The target is large ribosomal subunit protein eL13 from the TACK group, or possibly one domain of it: MEPPKAIVKKPRLVKLGPVDPGVRRGRGFSLGELAEAGLDAKKARKLGLHVDTRRRTVHPWNVEALKKYIERLREAGVEV

The starting design is an 83-residue minibinder: SSWKREIINEAEDYFEAETYDAEASESPKARRLDRKYYRKMRREVRKIAKKAKDESEREEVEQKLYEVAYEYIQKFKEAVKNQ

Folding the sequences together gives this model.
């Protein structure tokens, strides 16, 4: 089962014009994102998740991806 | 204060989004430059956010923080390219 990758949003910087900056794969999930999914860094790494202790944002799409992954692991009989 | 923390965190996320490259991040030199410019950017964005008076300034301050992050992102990319 493939673990999710953290997605980091680029903000719109108005002075660069109308082009939407999009999103990008980040280094890992923030501690806040992990906490909202019921994980700490140690447990997250044991489950194959990448952790980025430098990021402090909590994005709902990352929390949702973590929760879905945890659910799929539990359905497969993995202890979470 | 929580809105100031939010926009500081978004500026840091911006830096992270533009400076992380899974293939390049294995270079010790690139990692050192990443840390150097991250710390400088973080220091400056926190100074700017601290000066804001109230939440009515949020949109203007956000853009200033993103501009600072953008400048440090470009400095990082240029430093990596020249190395």
């Amino acid at each position: 089962m493939e673990p999710p990758k953290a997605i980091v949003k680029k903000p719109r910087l108005v002075k660069l014009g109308p082009v939407d900056p999009g999103v990008r794969r980040g280094r890992g999930f923030s501690l806040g994102e992990l906490a909202e999914a019921g994980l700490d860094a140690k447990k997250a790494r044991k489950l194959g998740l990448h952790v980025d202790t430098r990021r402090r944002t909590v994005h709902p799409w990352n929390v949702e991806a973590l929760k879905k992954y945890i659910e799929r692991l539990r359905e497969a009989g993995v202890e979470v | 204060s929580s809105w100031k923390r939010e926009i500081i965190n978004e500026a840091e996320d911006y830096f992270e989004a533009e400076t992380y490259d899974a293939e390049a991040s294995e270079s010790p030199k690139a990692r050192r430059l990443d840390r150097k410019y991250y710390r400088k950017m973080r220091r400056e964005v926190r100074k700017i956010a601290k000066k804001a008076k109230d939440e009515s300034e949020r949109e203007e301050v956000e853009q200033k923080l993103y501009e600072v992050a953008y400048e440090y992102i470009q400095k990082f990319k240029e430093a990596v390219k020249n190395q």

The target's site is mostly loops and rich in positive charge. R24, R27 and R54 to R56 lie alongside D52, T57 and H59, while P11, L13 and V14 offer a hydrophobic stretch between K10 and K15. The structures and outcomes that follow are computed predictions, plausible but never measured. Each mutant is built from, and compared with, the best design so far, called the template.

Is the N9T/Y14V/E18W mutant predicted to bind less or more avidly than the starting template? Far less avidly. In the template, binder N9 rests against target R56, Y14 against target P11, and E18 forms a salt bridge with target K10. The mutant cannot be placed reliably, so lost charge pairing and aromatic packing are only possible causes.

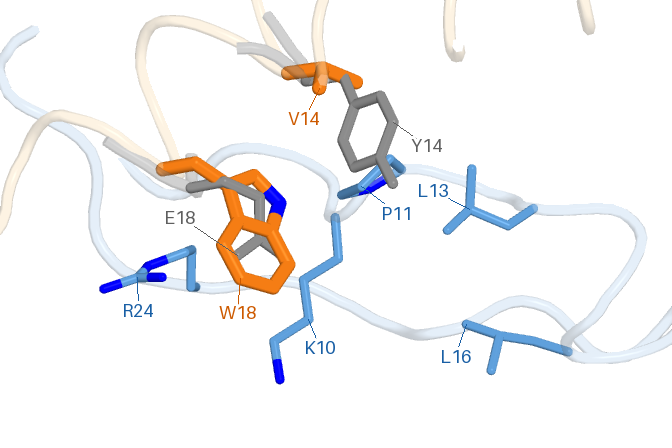
E18W and Y14V near target K10, P11 and R24, with old side chains gray, new ones orange and target residues blue. Each close-up shows one of several predicted models, with close polar atoms joined by dashes; the description keeps to bonds found in a majority of the models.

Can you explain what D13E/F15K does to predicted binding? It impairs binding, and the pose becomes uncertain. Binder D13 pairs with target R55 and hydrogen-bonds to target T57 and H59, whereas F15 only grazes target R54. Glutamate keeps the charge but may be too long for that network, although F15K could share the blame.

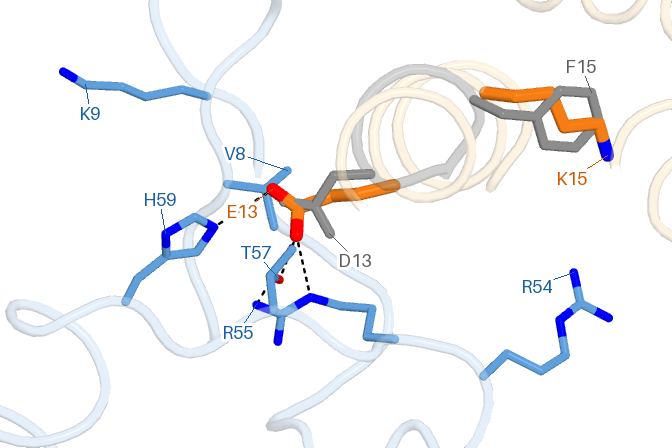
D13E and F15K beside target R54, R55, T57 and H59.

What verdict would you give S25E/E59K? Favourable; predicted binding goes up. Binder S25, in a loop, has no lasting contact, but glutamate there forms a salt bridge with target R27, a plausible source of the gain. Binder position 59 stays out of contact, while Q63 and Y66 gain packing against target L13, and A17 against target R24. Both mutations enter the template.

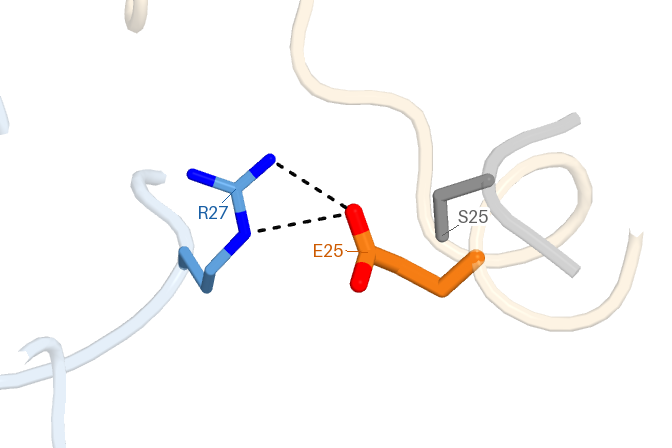
S25E beside target R27.

Does Y14F/Q63A/E67L leave affinity intact? No, predicted affinity drops sharply, and no reliable pose emerges. Binder Y14 lies against target P11, E67 against target K15, and Q63 hydrogen-bonds to the backbone of target R12 and V14. An alanine side chain cannot make such bonds, which may contribute to the loss.

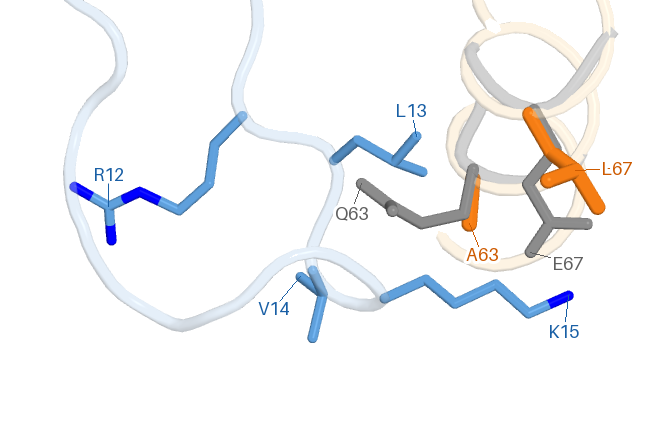
Q63A and E67L, overlaid on the template's pose, near target R12, V14 and K15.

Would you expect Y38D/Y66G/E67R to bind less or more avidly than the template? Far less avidly, by prediction, with no settled pose. Binder Y38 covers target R54, and Y66 covers target P11 and L13. Both rings vanish, glycine tends to loosen a helix, and binder R67 could be repelled by target K15.

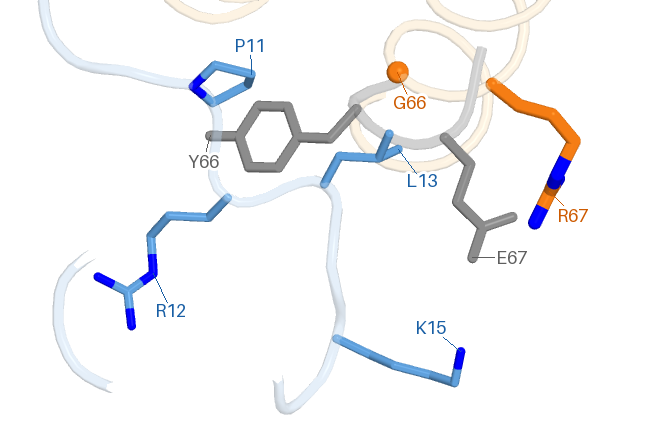
Y66G and E67R near target P11, L13 and K15.

What does E18Q/Y20Q/Q63M do to modelled binding? It impairs binding severely, leaving the binder's position unclear. The mutations remove the charge that pairs with target K10, the ring lying along target R25 to R27, and the amide that bonds to the target backbone. Any of these losses could matter.

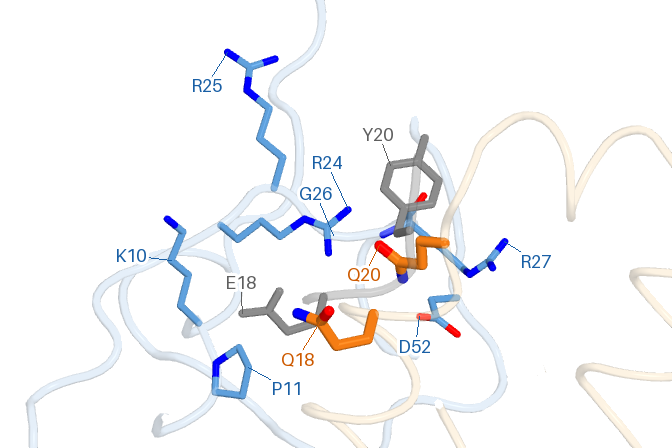
Y20Q and E18Q near target K10 and R24 to R27.

How would you judge K4V/E16S/Y38F? Neutral; predicted binding is about flat. Binder E16 pairs with target R27 but sits near the like-charged target D52. Serine gives up both attraction and repulsion and hydrogen-bonds to target R54, perhaps an even trade. Binder F38 still leans on target R54, and position 4 remains away from the interface. The template stays as it is.

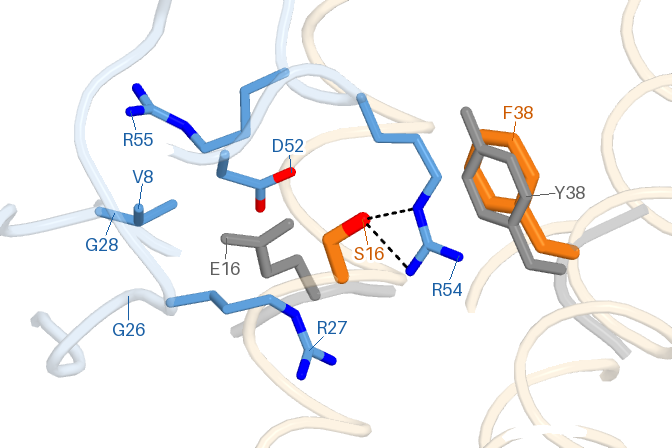
E16S and Y38F near target R27, D52 and R54.

Does affinity hold up under E16H/Y20D? No, predicted affinity drops. Binder position 16 trades its salt bridge with target R27 for a hydrogen bond to target R54. Binder D20 pairs with both arginines, but loses the tyrosine's packing against target R25 and G26 and approaches target D52. Binder D34 also loses its bridge to target R27. The new charge pairs apparently fail to compensate.

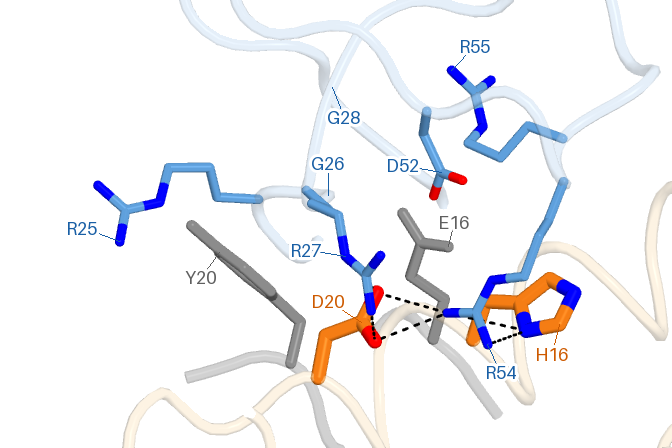
Y20D and E16H among target R25 to R27, D52 and R54.

Is E16D/E18D/Y38E predicted to bind less or more avidly than the template? Less avidly. Binder D16 keeps the bridge to target R27, but also the closeness to target D52. The shorter binder D18 touches target P11 instead of pairing with target K10. Binder E38 gains a bridge to target R54, seemingly too little to offset the other changes.

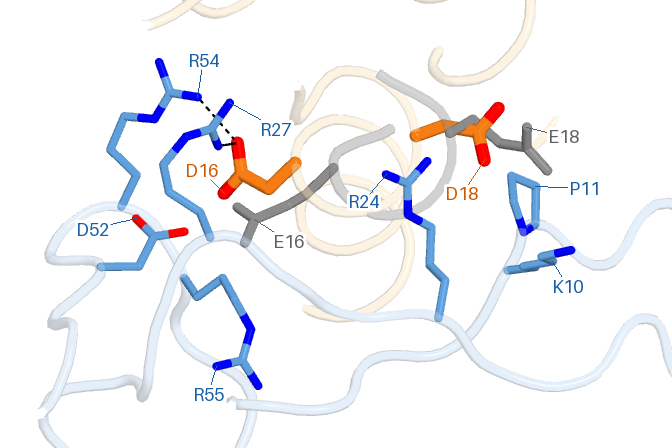
E16D and E18D near target K10, P11, R27 and D52.

Can you explain the predicted effect of E18D/Y38F/E67L? It greatly impairs binding, and the model finds no dependable pose. Since Y38F is tolerated in an earlier mutant, suspicion falls more on shortening the acid that pairs with target K10, or removing the one beside target K15.

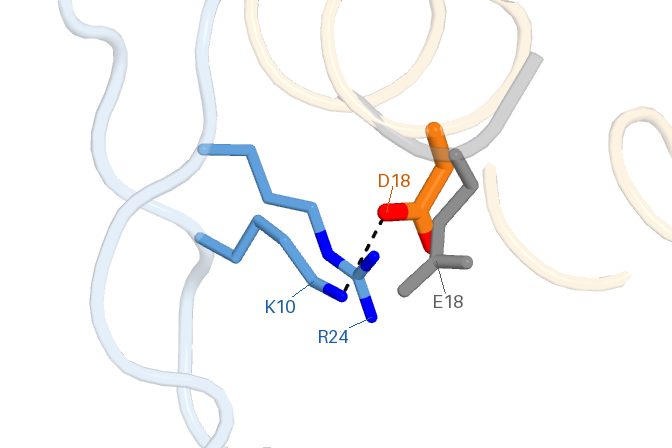
E18D near target K10 and R24.

What is your verdict on D13M/E16I/E25M? Very unfavourable; predicted binding falls steeply, with no clear placement. Hydrophobic side chains replace binder D13, which hydrogen-bonds to target T57 and H59, and binder E16 and E25, which pair with target R27. They are probably poor partners for such a polar surface.

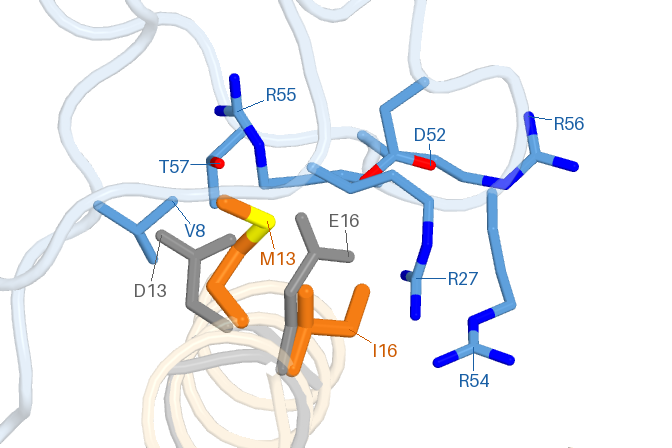
E16I and D13M, overlaid on the template's pose, near target R27, R55 and T57.

Does N9D/Y20A preserve affinity? No, computed affinity drops. Binder position 9 adds a salt bridge to its existing contact with target R56. Binder A20, however, touches only target R27, where tyrosine also covers R25 and G26, and binder E16 loses its hydrogen bond to the target backbone. The ring may be worth more than the added charge pair.

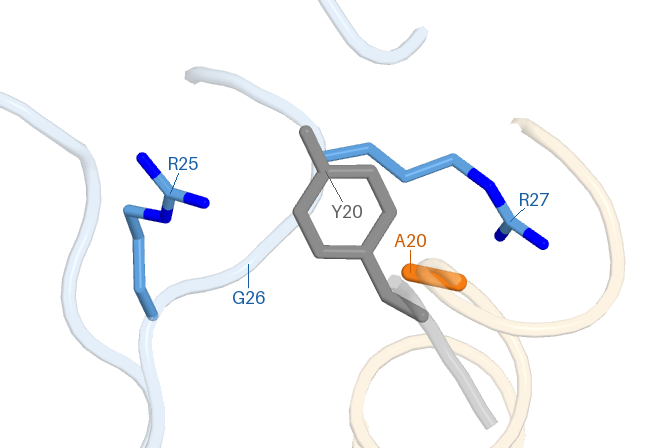
Y20A beside target R25, G26 and R27.

Should F15D/E18Y/Y66I bind less or more avidly than the template? Far less avidly, the model predicts. Binder F15 hardly meets the target, but E18 pairs with target K10 and Y66 spans target P11 and L13. Losing that acid or that broad ring may be costly, though without a trustworthy pose the cause stays open.

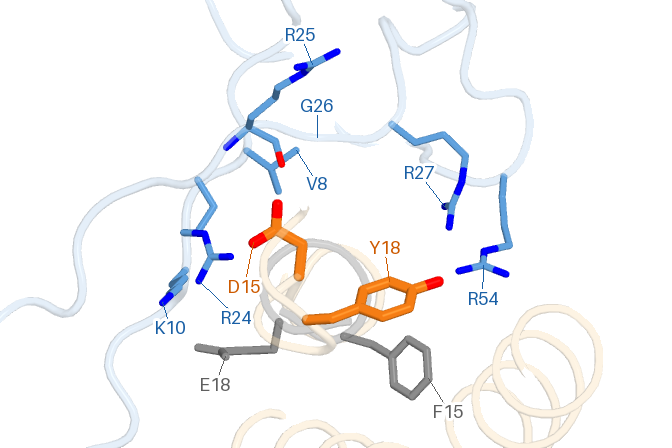
F15D and E18Y, overlaid on the template's pose, near target K10, R24 and R54.

What does N9D/E18Q/Y38L do to predicted binding? It impairs binding badly, and no convincing pose remains. Aspartate at binder position 9 can pair with target R56, as seen earlier, so neutralising the partner of target K10 or removing the ring against target R54 seems a likelier cause.

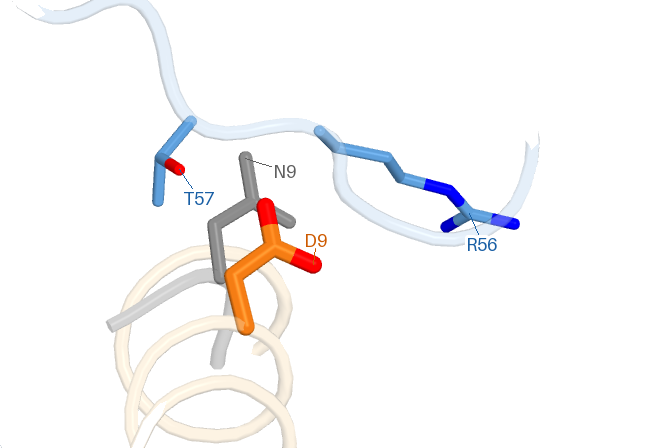
N9D beside target R56 and T57.

What verdict would you give E16S/Y38F/L65V? Very favourable; predicted binding rises greatly. Binder S16 now hydrogen-bonds to target R27, D52 and R54, turning the acid that faced glutamate into a partner. Binder F38 keeps the packing against target R54, T19 gains hydrogen bonds to target R27, and E18 switches from target K10 to R24.

This mutant differs from the neutral K4V/E16S/Y38F only at binder positions 4 and 65. Neither has a steady target contact, so direct contacts do not explain the gap; a shift in helix packing is one possibility. All three mutations join the template.

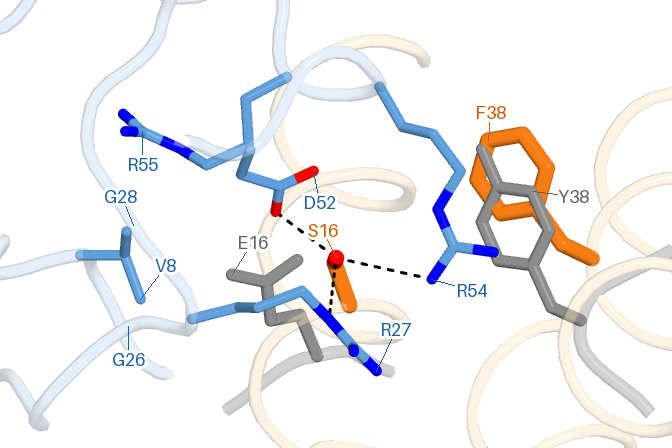
E16S and Y38F beside target R27, D52 and R54.

Does A22V/Y70D/K75L leave affinity unchanged? No, predicted affinity actually increases. Binder D70 touches target L13, as the tyrosine does, and adds a salt bridge with target K15, which may help. Binder positions 22 and 75 stay out of contact. Meanwhile binder D21 pairs with target R24, and binder E23 takes over from E25 at target R27. No single mutation can claim the gain, and all three are kept.

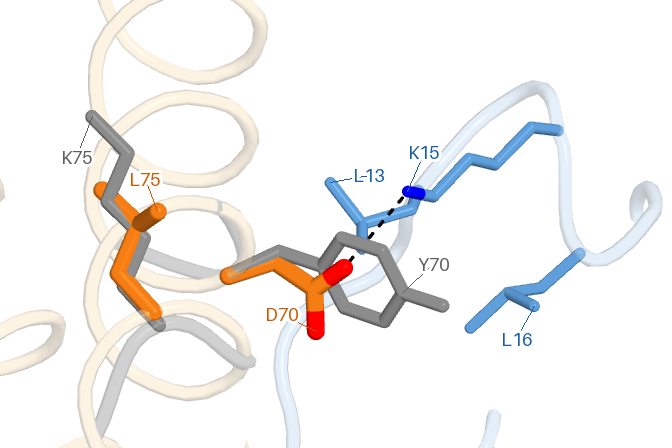
Y70D and K75L, shown with target L13, K15 and L16.

The best design overall carries E16S/A22V/S25E/Y38F/E59K/L65V/Y70D/K75L. It has a confidently modelled interface and is predicted to bind far better than the start: SSWKREIINEAEDYFSAETYDVEAEESPKARRLDRKYFRKMRREVRKIAKKAKDESERKEVEQKVYEVADEYIQLFKEAVKNQ

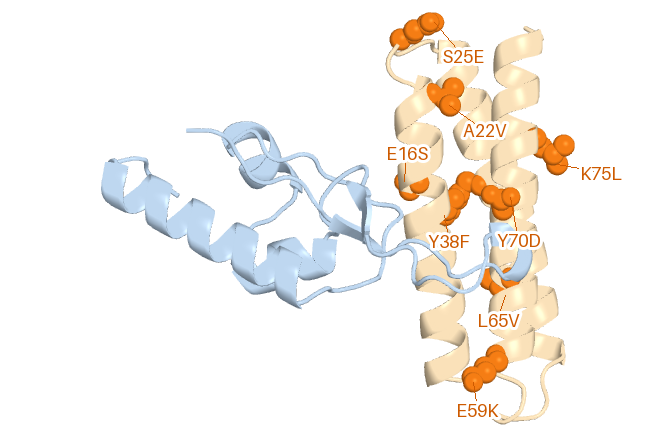
The whole final complex, with the target pale blue, the binder pale orange and side chains that differ from the start as orange spheres.

The predictions favour a binder that combines well-placed acids with aromatic packing, though mutations come in groups here and each position's role is inferred. Helix 1 carries much of the interface. It is best served by a short acid at 13 for target R55, T57 and H59, glutamate at 18 for target R24 or K10, and, at least alongside binder F38 and V65, a small hydroxyl at 16 for target D52 and the nearby arginines. Acids at binder positions 12, 21, 23, 34 and 70 meet the surrounding positive charges.

Rings are favoured at binder positions 14 and 66 over the target's hydrophobic stretch, and at 20 and 38 against target R27 and R54. Binder position 63 suits an amide that can bond to the target backbone. The predictions argue against trading those rings for small or charged residues, even to gain a salt bridge, against replacing binder D13, E18 or Q63, and against crowding target D52 with another acid.